Designing a minibinder for a DUF4325 protein

The target is a DUF4325 domain-containing protein from Lactobacillaceae, possibly just one domain of it. Its site consists largely of loops and nearby helical residues.

Target: MILNIHDYIDSSLAVSADQGQKVFEKITDTIKKDEKIIIKFSELRTITTAFLNTAIGQLYNVGSVSTLNNYIHIDGSTLSPSQREKVRLVMQNAKQQLTSEEANAEMNRDD

Starting binder, 87 residues: MKLSKAEKLKLLIKILKKKIKTAKNEDQYQVYSEVYSAFKYELKTGKPAKKKPGKPISYKEVLEALKSYMDEKDPDLIKMKKIILSL

Co-folded model of the target and the binder:
Amino acid sequence: MILNIHDYIDSSLAVSADQGQKVFEKITDTIKKDEKIIIKFSELRTITTAFLNTAIGQLYNVGSVSTLNNYIHIDGSTLSPSQREKVRLVMQNAKQQLTSEEANAEMNRDD
Amino acid sequence: MKLSKAEKLKLLIKILKKKIKTAKNEDQYQVYSEVYSAFKYELKTGKPAKKKPGKPISYKEVLEALKSYMDEKDPDLIKMKKIILSL
Repeated sequence: MILNIHDYIDSSLAVSADQGQKVFEKITDTIKKDEKIIIKFSELRTITTAFLNTAIGQLYNVGSVSTLNNYIHIDGSTLSPSQREKVRLVMQNAKQQLTSEEANAEMNRDD
Repeated sequence: MKLSKAEKLKLLIKILKKKIKTAKNEDQYQVYSEVYSAFKYELKTGKPAKKKPGKPISYKEVLEALKSYMDEKDPDLIKMKKIILSL
């Protein structure tokens, strides 16, 4: 399956958590159907961190890295160099957030 | 009493320029800058801005983006909303 974000959210401004939630739910529904998904960022004028955290980062709360990598392909050719870096950082931070939550639980038991 | 389209765009650009200077985070800065650039393009060319390839940006998209990043009671949002709806 190909998910074109511009067409799915009916906007060239991918900027809100509400938009991101719609994309997240489409991705998770597709994975539940045992279907692979290609995500395309064509025709987007701007992409914010709030959108990406909700649409993409949130996936690492409900799936393992290996499972997500089996189903999800981000088409980097549809992103500018700076947009690719933003997506990479969101994904890396989401993976590290799971590790940081484990560390925070360790530290917060002193409180 | 009625402002021309160009005068309305100039007012919007002026407000957004101030919002850019006072943006509180990177996402706000990015959204205000994008909308600012779209209105500057339209003022200069008479045509709606668009991403290549793509459809022209709509005023509905602009309003939704601004509402996502501004308080509904913000005087600047209220003013921009009135101007945009009159374009």

All structures and outcomes here are computed predictions, untested by experiment. Each trial mutates the best design so far and is compared with it.

1. Problem: Can D27L with A65Y be regarded as beneficial? Solution: No, the pair is predicted to be highly detrimental. The binder's D27, in helix 2, hydrogen-bonds to the backbone of target T49 and A50, which leucine's side chain cannot do. In helix 3, tyrosine replaces an alanine grazing target L13 and V15. No reliable pose emerges, and either mutation could be responsible.

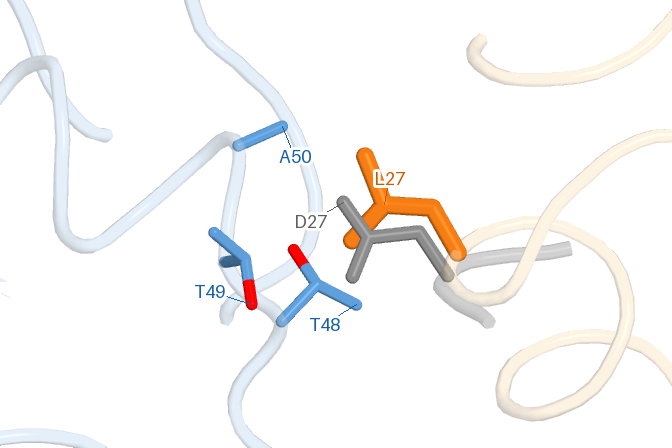
D27L laid onto the earlier pose, with the old side chain gray, the new one orange and target T48, T49 and A50 blue. In every panel, a dashed line is a polar contact in that particular model; a bond that most other predictions lack is treated as absent in the text.

2. Problem: Do A49V and A65L improve binding? Solution: No, predicted binding is far worse. The binder's loop residue A49 only brushes target R45, as A65 does L13 and V15. Larger side chains may not fit, but the placement is too uncertain to tell.

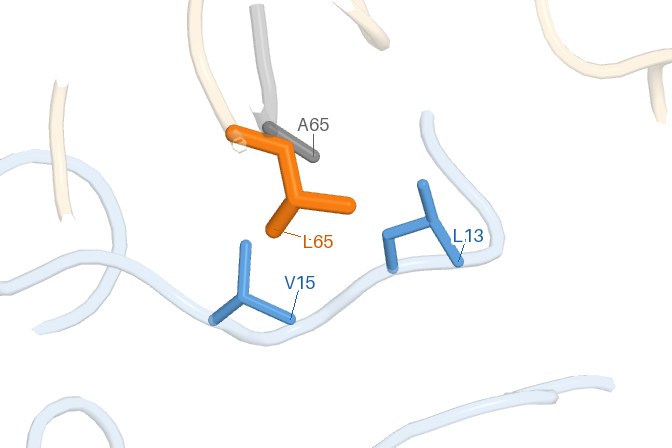
A65L beside target L13 and V15.

3. Problem: Suppose Q30D and V62A were present. Would the binder be poorer? Solution: No, it is predicted to be about as good, and neither is kept. In helix 2, Q30 hydrogen-bonds to target T46, K86 and the I47 backbone. Aspartate trades these for a salt bridge with K86, perhaps an even exchange. Either residue at binder position 62 scarcely reaches target L13.

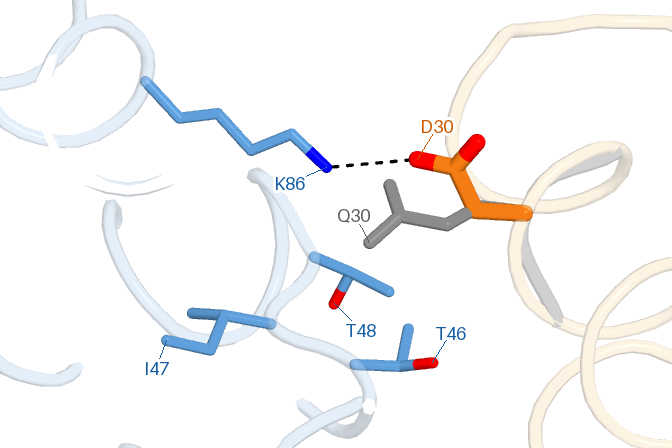
Q30D with target T46, I47, T48 and K86.

4. Problem: We can afford only improvements. Does D27E with S68Y qualify? Solution: It does not; predicted binding falls steeply. Glutamate keeps the charge but may overreach the target's T49 and A50 backbone. Tyrosine adds bulk in helix 3 where serine skims target S16. With no dependable pose, both explanations remain guesses.

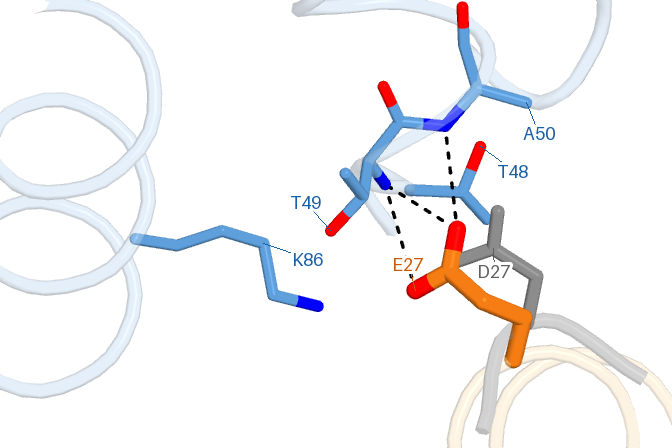
D27E with target T48, T49, A50 and K86.

5. Problem: We need at least the best design so far. Does E34Y with Y69K clear that bar? Solution: No, it is predicted to fall far short. The pair removes helix 2's salt bridge to target R45 and a helix 3 tyrosine that rests on V15 and hydrogen-bonds to T48. The variant cannot be placed with confidence.

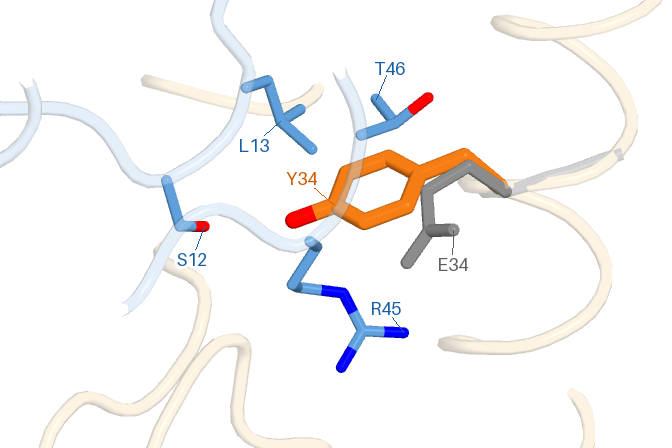
E34Y laid onto the earlier pose, near target L13, R45 and T46.

6. Problem: Is E34K with I57A beneficial? Solution: No, it is computed to be very harmful, leaving no trustworthy pose. Lysine may repel target R45, while alanine shortens a loop side chain that lies against L13 and R45.

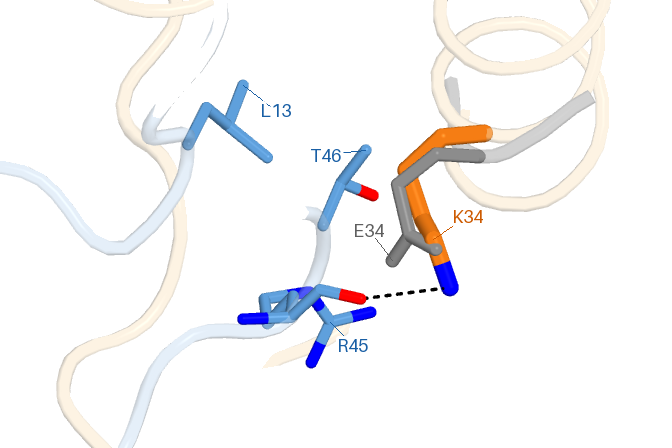
E34K near target L13, R45 and T46.

7. Problem: Do A49L and G54L strengthen binding? Solution: No, predicted binding is much weaker. Both original loop residues sit at the fringe, near target R45 and E43 respectively. Leucines might crowd or reshape the loop, though no clear pose is available to show this.

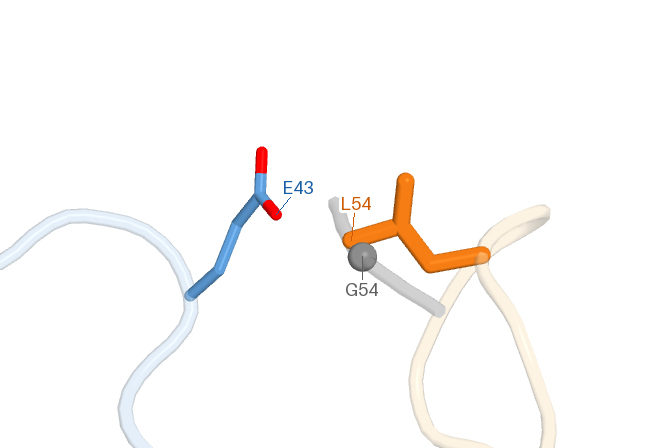
G54L beside target E43.

8. Problem: Would D27N with E34D make a poorer binder? Solution: Yes, a far poorer one in the prediction, with no settled pose. These conservative mutations remove the charge facing target T49 and A50 and shorten the acid reaching for R45. Their effects cannot be separated.

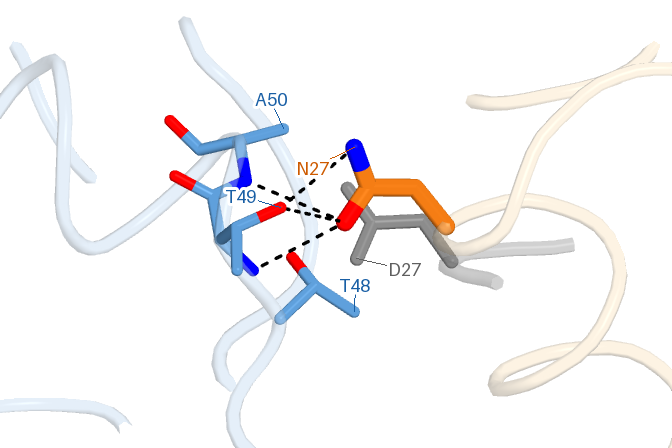
D27N with target T48, T49 and A50.

9. Problem: Does K51V with E61F qualify as an improvement? Solution: It does not; predicted binding drops sharply. The binder shifts, and loop position 51 leaves target E43, L44 and R45 for S11 and S12. In helix 3, phenylalanine meets target L13 but gives up glutamate's hydrogen bonds to S11 and S12, a plausible reason for the shift.

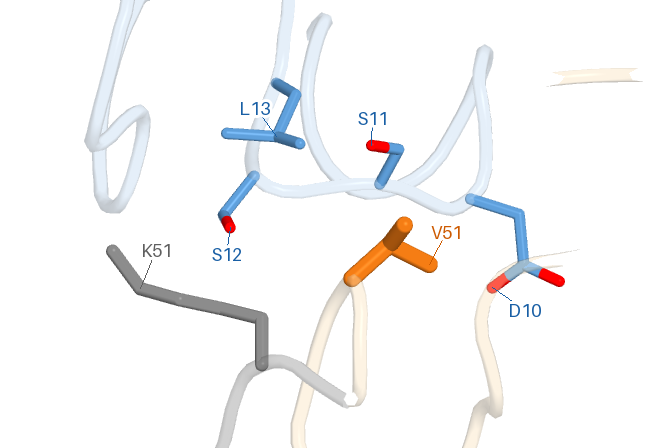
K51V with the old binder laid onto the new pose, near target S11, S12 and L13.

10. Problem: Does K51S with P53G at least match the best design so far? Solution: Yes, it is predicted to surpass it, and both are carried forward. Serine still touches target E43 and R45, while the hydrogen bond to the target's backbone moves from L44 to E43. Glycine, like proline, only grazes E43. Removing a positive charge near R45 or loosening the loop might help.

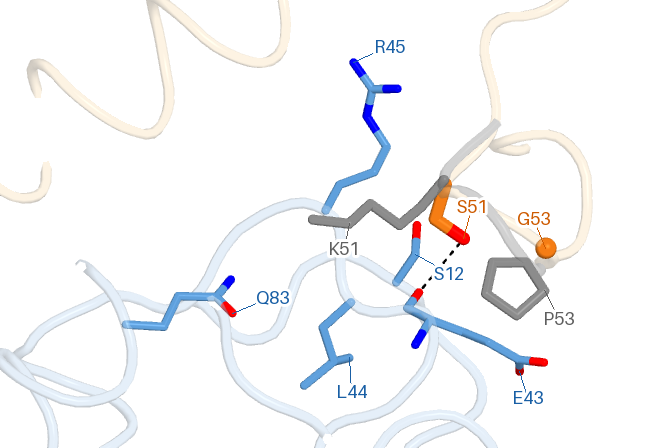
K51S and P53G near target E43, L44 and R45.

11. Problem: Can E34V with Y41E be considered beneficial? Solution: Yes, it is predicted to be, and both are kept. Valine loses the salt bridge to target R45 but nestles against L13, R45 and T46. Further along helix 2, glutamate replaces a tyrosine with no lasting contact and takes over that bridge. The binder's S37 also gains a hydrogen bond to R45. The mutations appear to divide the work of packing and charge pairing.

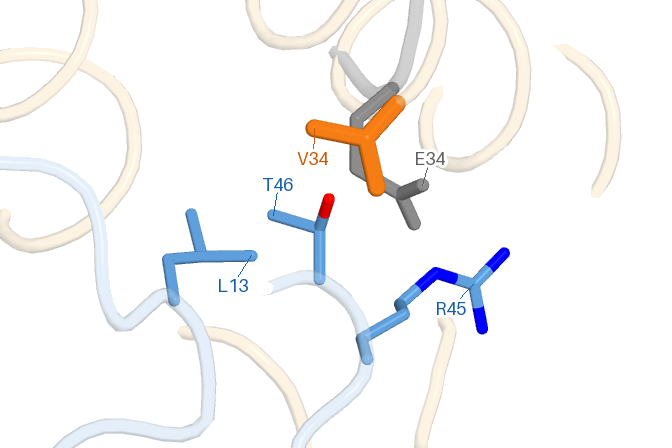
E34V with target L13, R45 and T46.

12. Problem: Does V31I improve binding? Solution: No, predicted binding is worse. In helix 2, isoleucine keeps valine's contact with target V15 and adds T48. However, binder V34 loses target L13, and binder S51 loses its hydrogen bond to the E43 backbone. The extra methyl group may wedge a snug interface apart.

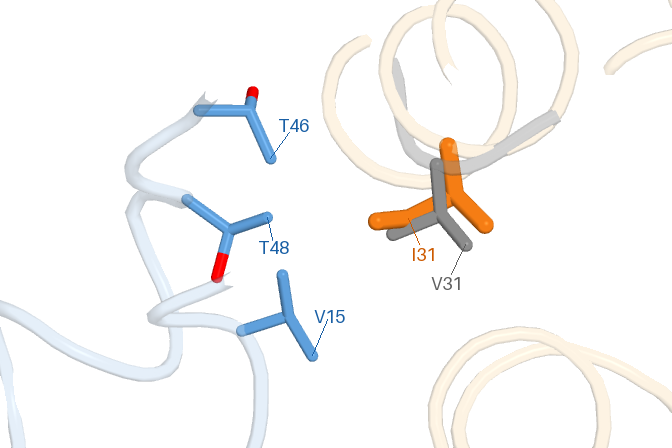
V31I with target V15, T46 and T48.

13. Problem: Suppose we introduce E61D and A65E. Is the binder poorer? Solution: Yes, it is expected to be much poorer, and its pose is unresolved. Aspartate may be too short for glutamate's hydrogen bonds to target S11 and S12, while position 65 brings a charge toward nonpolar L13 and V15.

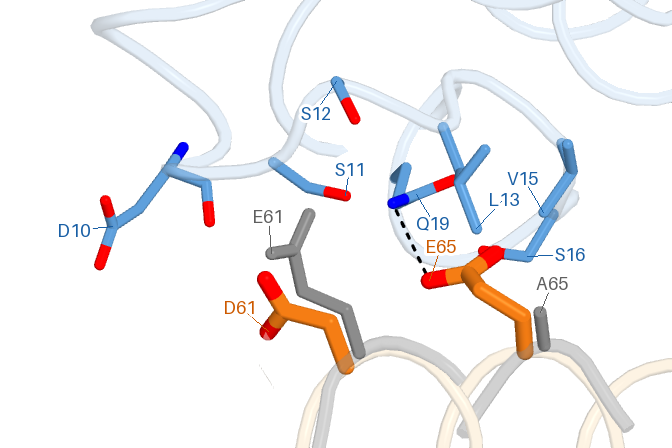
E61D and A65E near target S11, S12, L13 and V15.

14. Problem: Does E61W earn a place as an improvement? Solution: It does not; predicted binding falls a long way. Tryptophan still leans on target S11 and hydrogen-bonds to the D10 backbone, but the bonds to S11 and S12 disappear. This lone mutation suggests that a large ring cannot substitute for glutamate's hydrogen-bond acceptors.

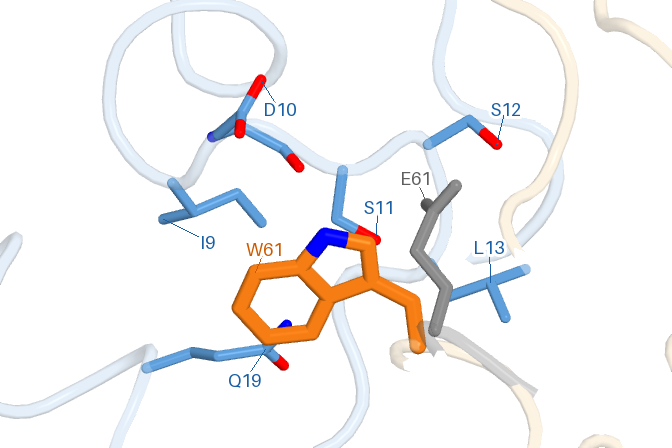
E61W near target D10, S11 and S12.

15. Problem: Does E41Q with S51N hold the standard of the best design so far? Solution: Yes, it roughly matches it in the prediction, but is not adopted. Glutamine loses the salt bridge to target R45. Asparagine turns from target E43 to hydrogen-bond with R45, as does the binder's backbone at A49 and K55, possibly compensating.

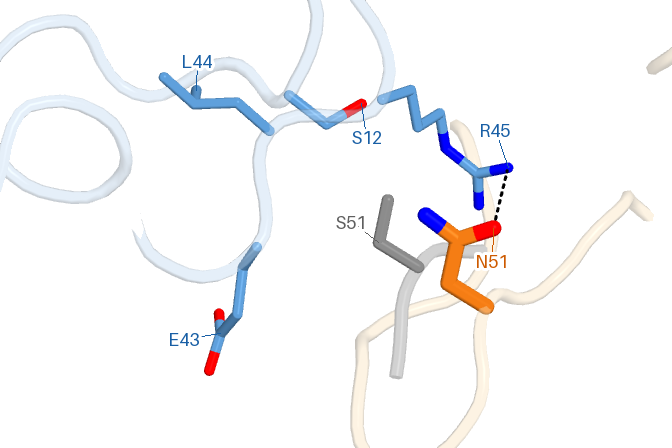
S51N with target E43, L44 and R45.

16. Problem: Is Q30M with Y69Q beneficial? Solution: No, it is predicted to be detrimental. Methionine touches target K86 but loses glutamine's hydrogen bonds. At position 69, glutamine hardly reaches target V15 and lacks tyrosine's hydrogen bond to T48. A new salt bridge from binder E26 to target K86 apparently does not cover these losses.

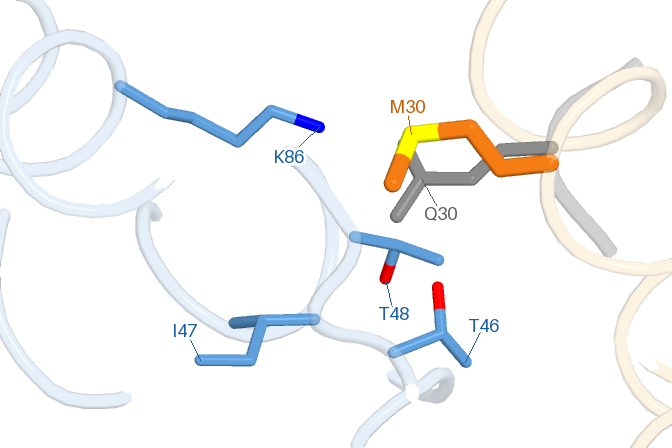
Q30M with target T46, I47, T48 and K86.

17. Problem: Do D27N and V34D tighten binding? Solution: No, predicted binding is far weaker. Asparagine retains the hydrogen bonds to the target's T49 and A50 backbone, though without a charge. Aspartate at 34 hydrogen-bonds to target T46 but loses valine's contact with L13 and R45. Lost charge, lost packing or both could be responsible.

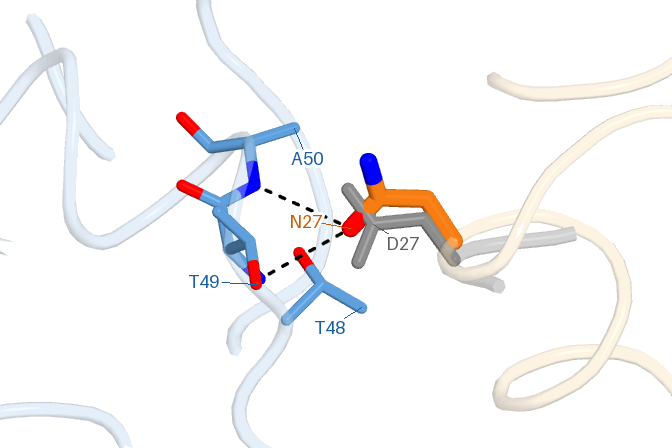
D27N beside target T48, T49 and A50.

18. Problem: Would V62F make the binder poorer? Solution: No, it is predicted to make it better, and it is kept. In helix 3, valine hardly reaches target L13, whereas phenylalanine rests against it, probably burying more nonpolar surface. Binder residues 51 to 53 also make new contacts with target E43, although binder K55 loses a salt bridge to D10.

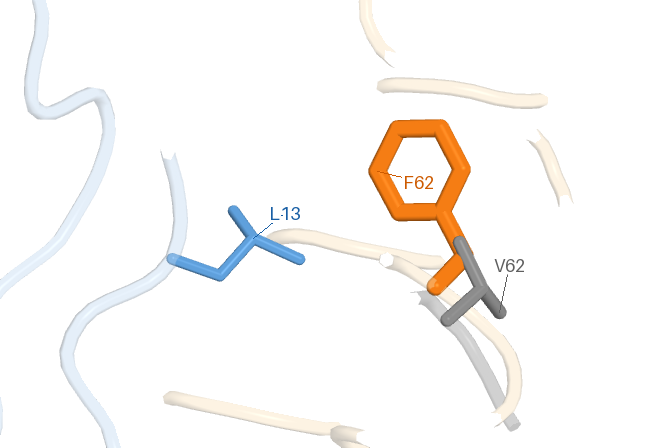
V62F beside target L13.

19. Problem: Does D27E with E61R equal the best design so far? Solution: No, it is predicted to fall well short, with no credible pose. Glutamate lengthens the side chain facing target T49 and A50. Arginine puts a hydrogen-bond donor where an acceptor meets target S11 and S12. Either could disturb the fit.

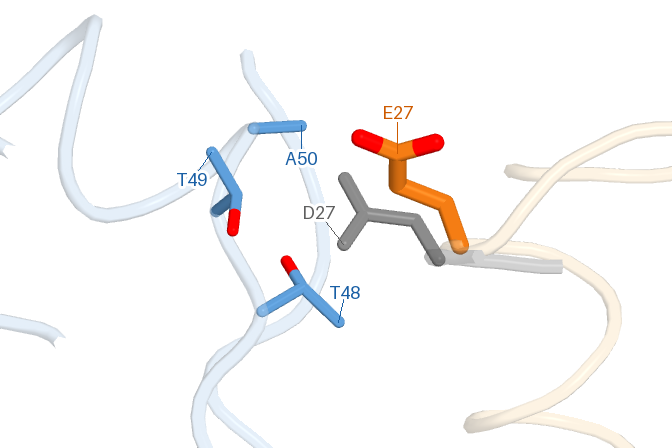
D27E laid onto the earlier pose, with target T48, T49 and A50.

The best design overall comes from trial 18 and carries E34V, Y41E, K51S, P53G and V62F. It is predicted to bind far better than the starting binder, with a confidently modelled interface.

Final binder: MKLSKAEKLKLLIKILKKKIKTAKNEDQYQVYSVVYSAFKEELKTGKPAKSKGGKPISYKEFLEALKSYMDEKDPDLIKMKKIILSL

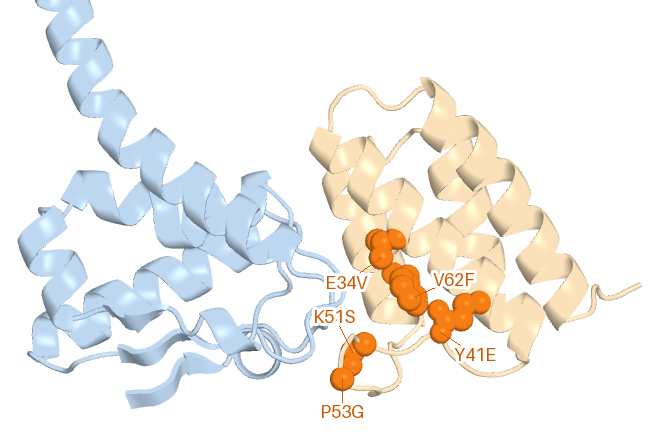
The final complex, with the target pale blue, the binder pale orange and side chains that differ from the start as orange spheres.

What does this target want? The predictions favor acidic side chains at two binder positions: D27 against the backbone of target T49 and A50, and E61 against S11 and S12. Every variant replacing either fares far worse, though only E61W tests such a change alone. Binder position 30 appears to need a polar partner for target K86, and Y69 supplies both packing on target V15 and a hydrogen bond to T48.

Around the target's L13 and V15, the predictions favor nonpolar side chains of the proper size: valine at binder positions 31 and 34, and phenylalanine at 62. Target R45 is well served by polar partners such as binder S37 and E41, and target E43 by a loop carrying S51 and G53. Avoid isoleucine at binder position 31 and tryptophan at 61. Be wary, too, of charge at 34 in place of valine and of bulk at 49, 54, 65 and 68, although that evidence comes only from paired mutations.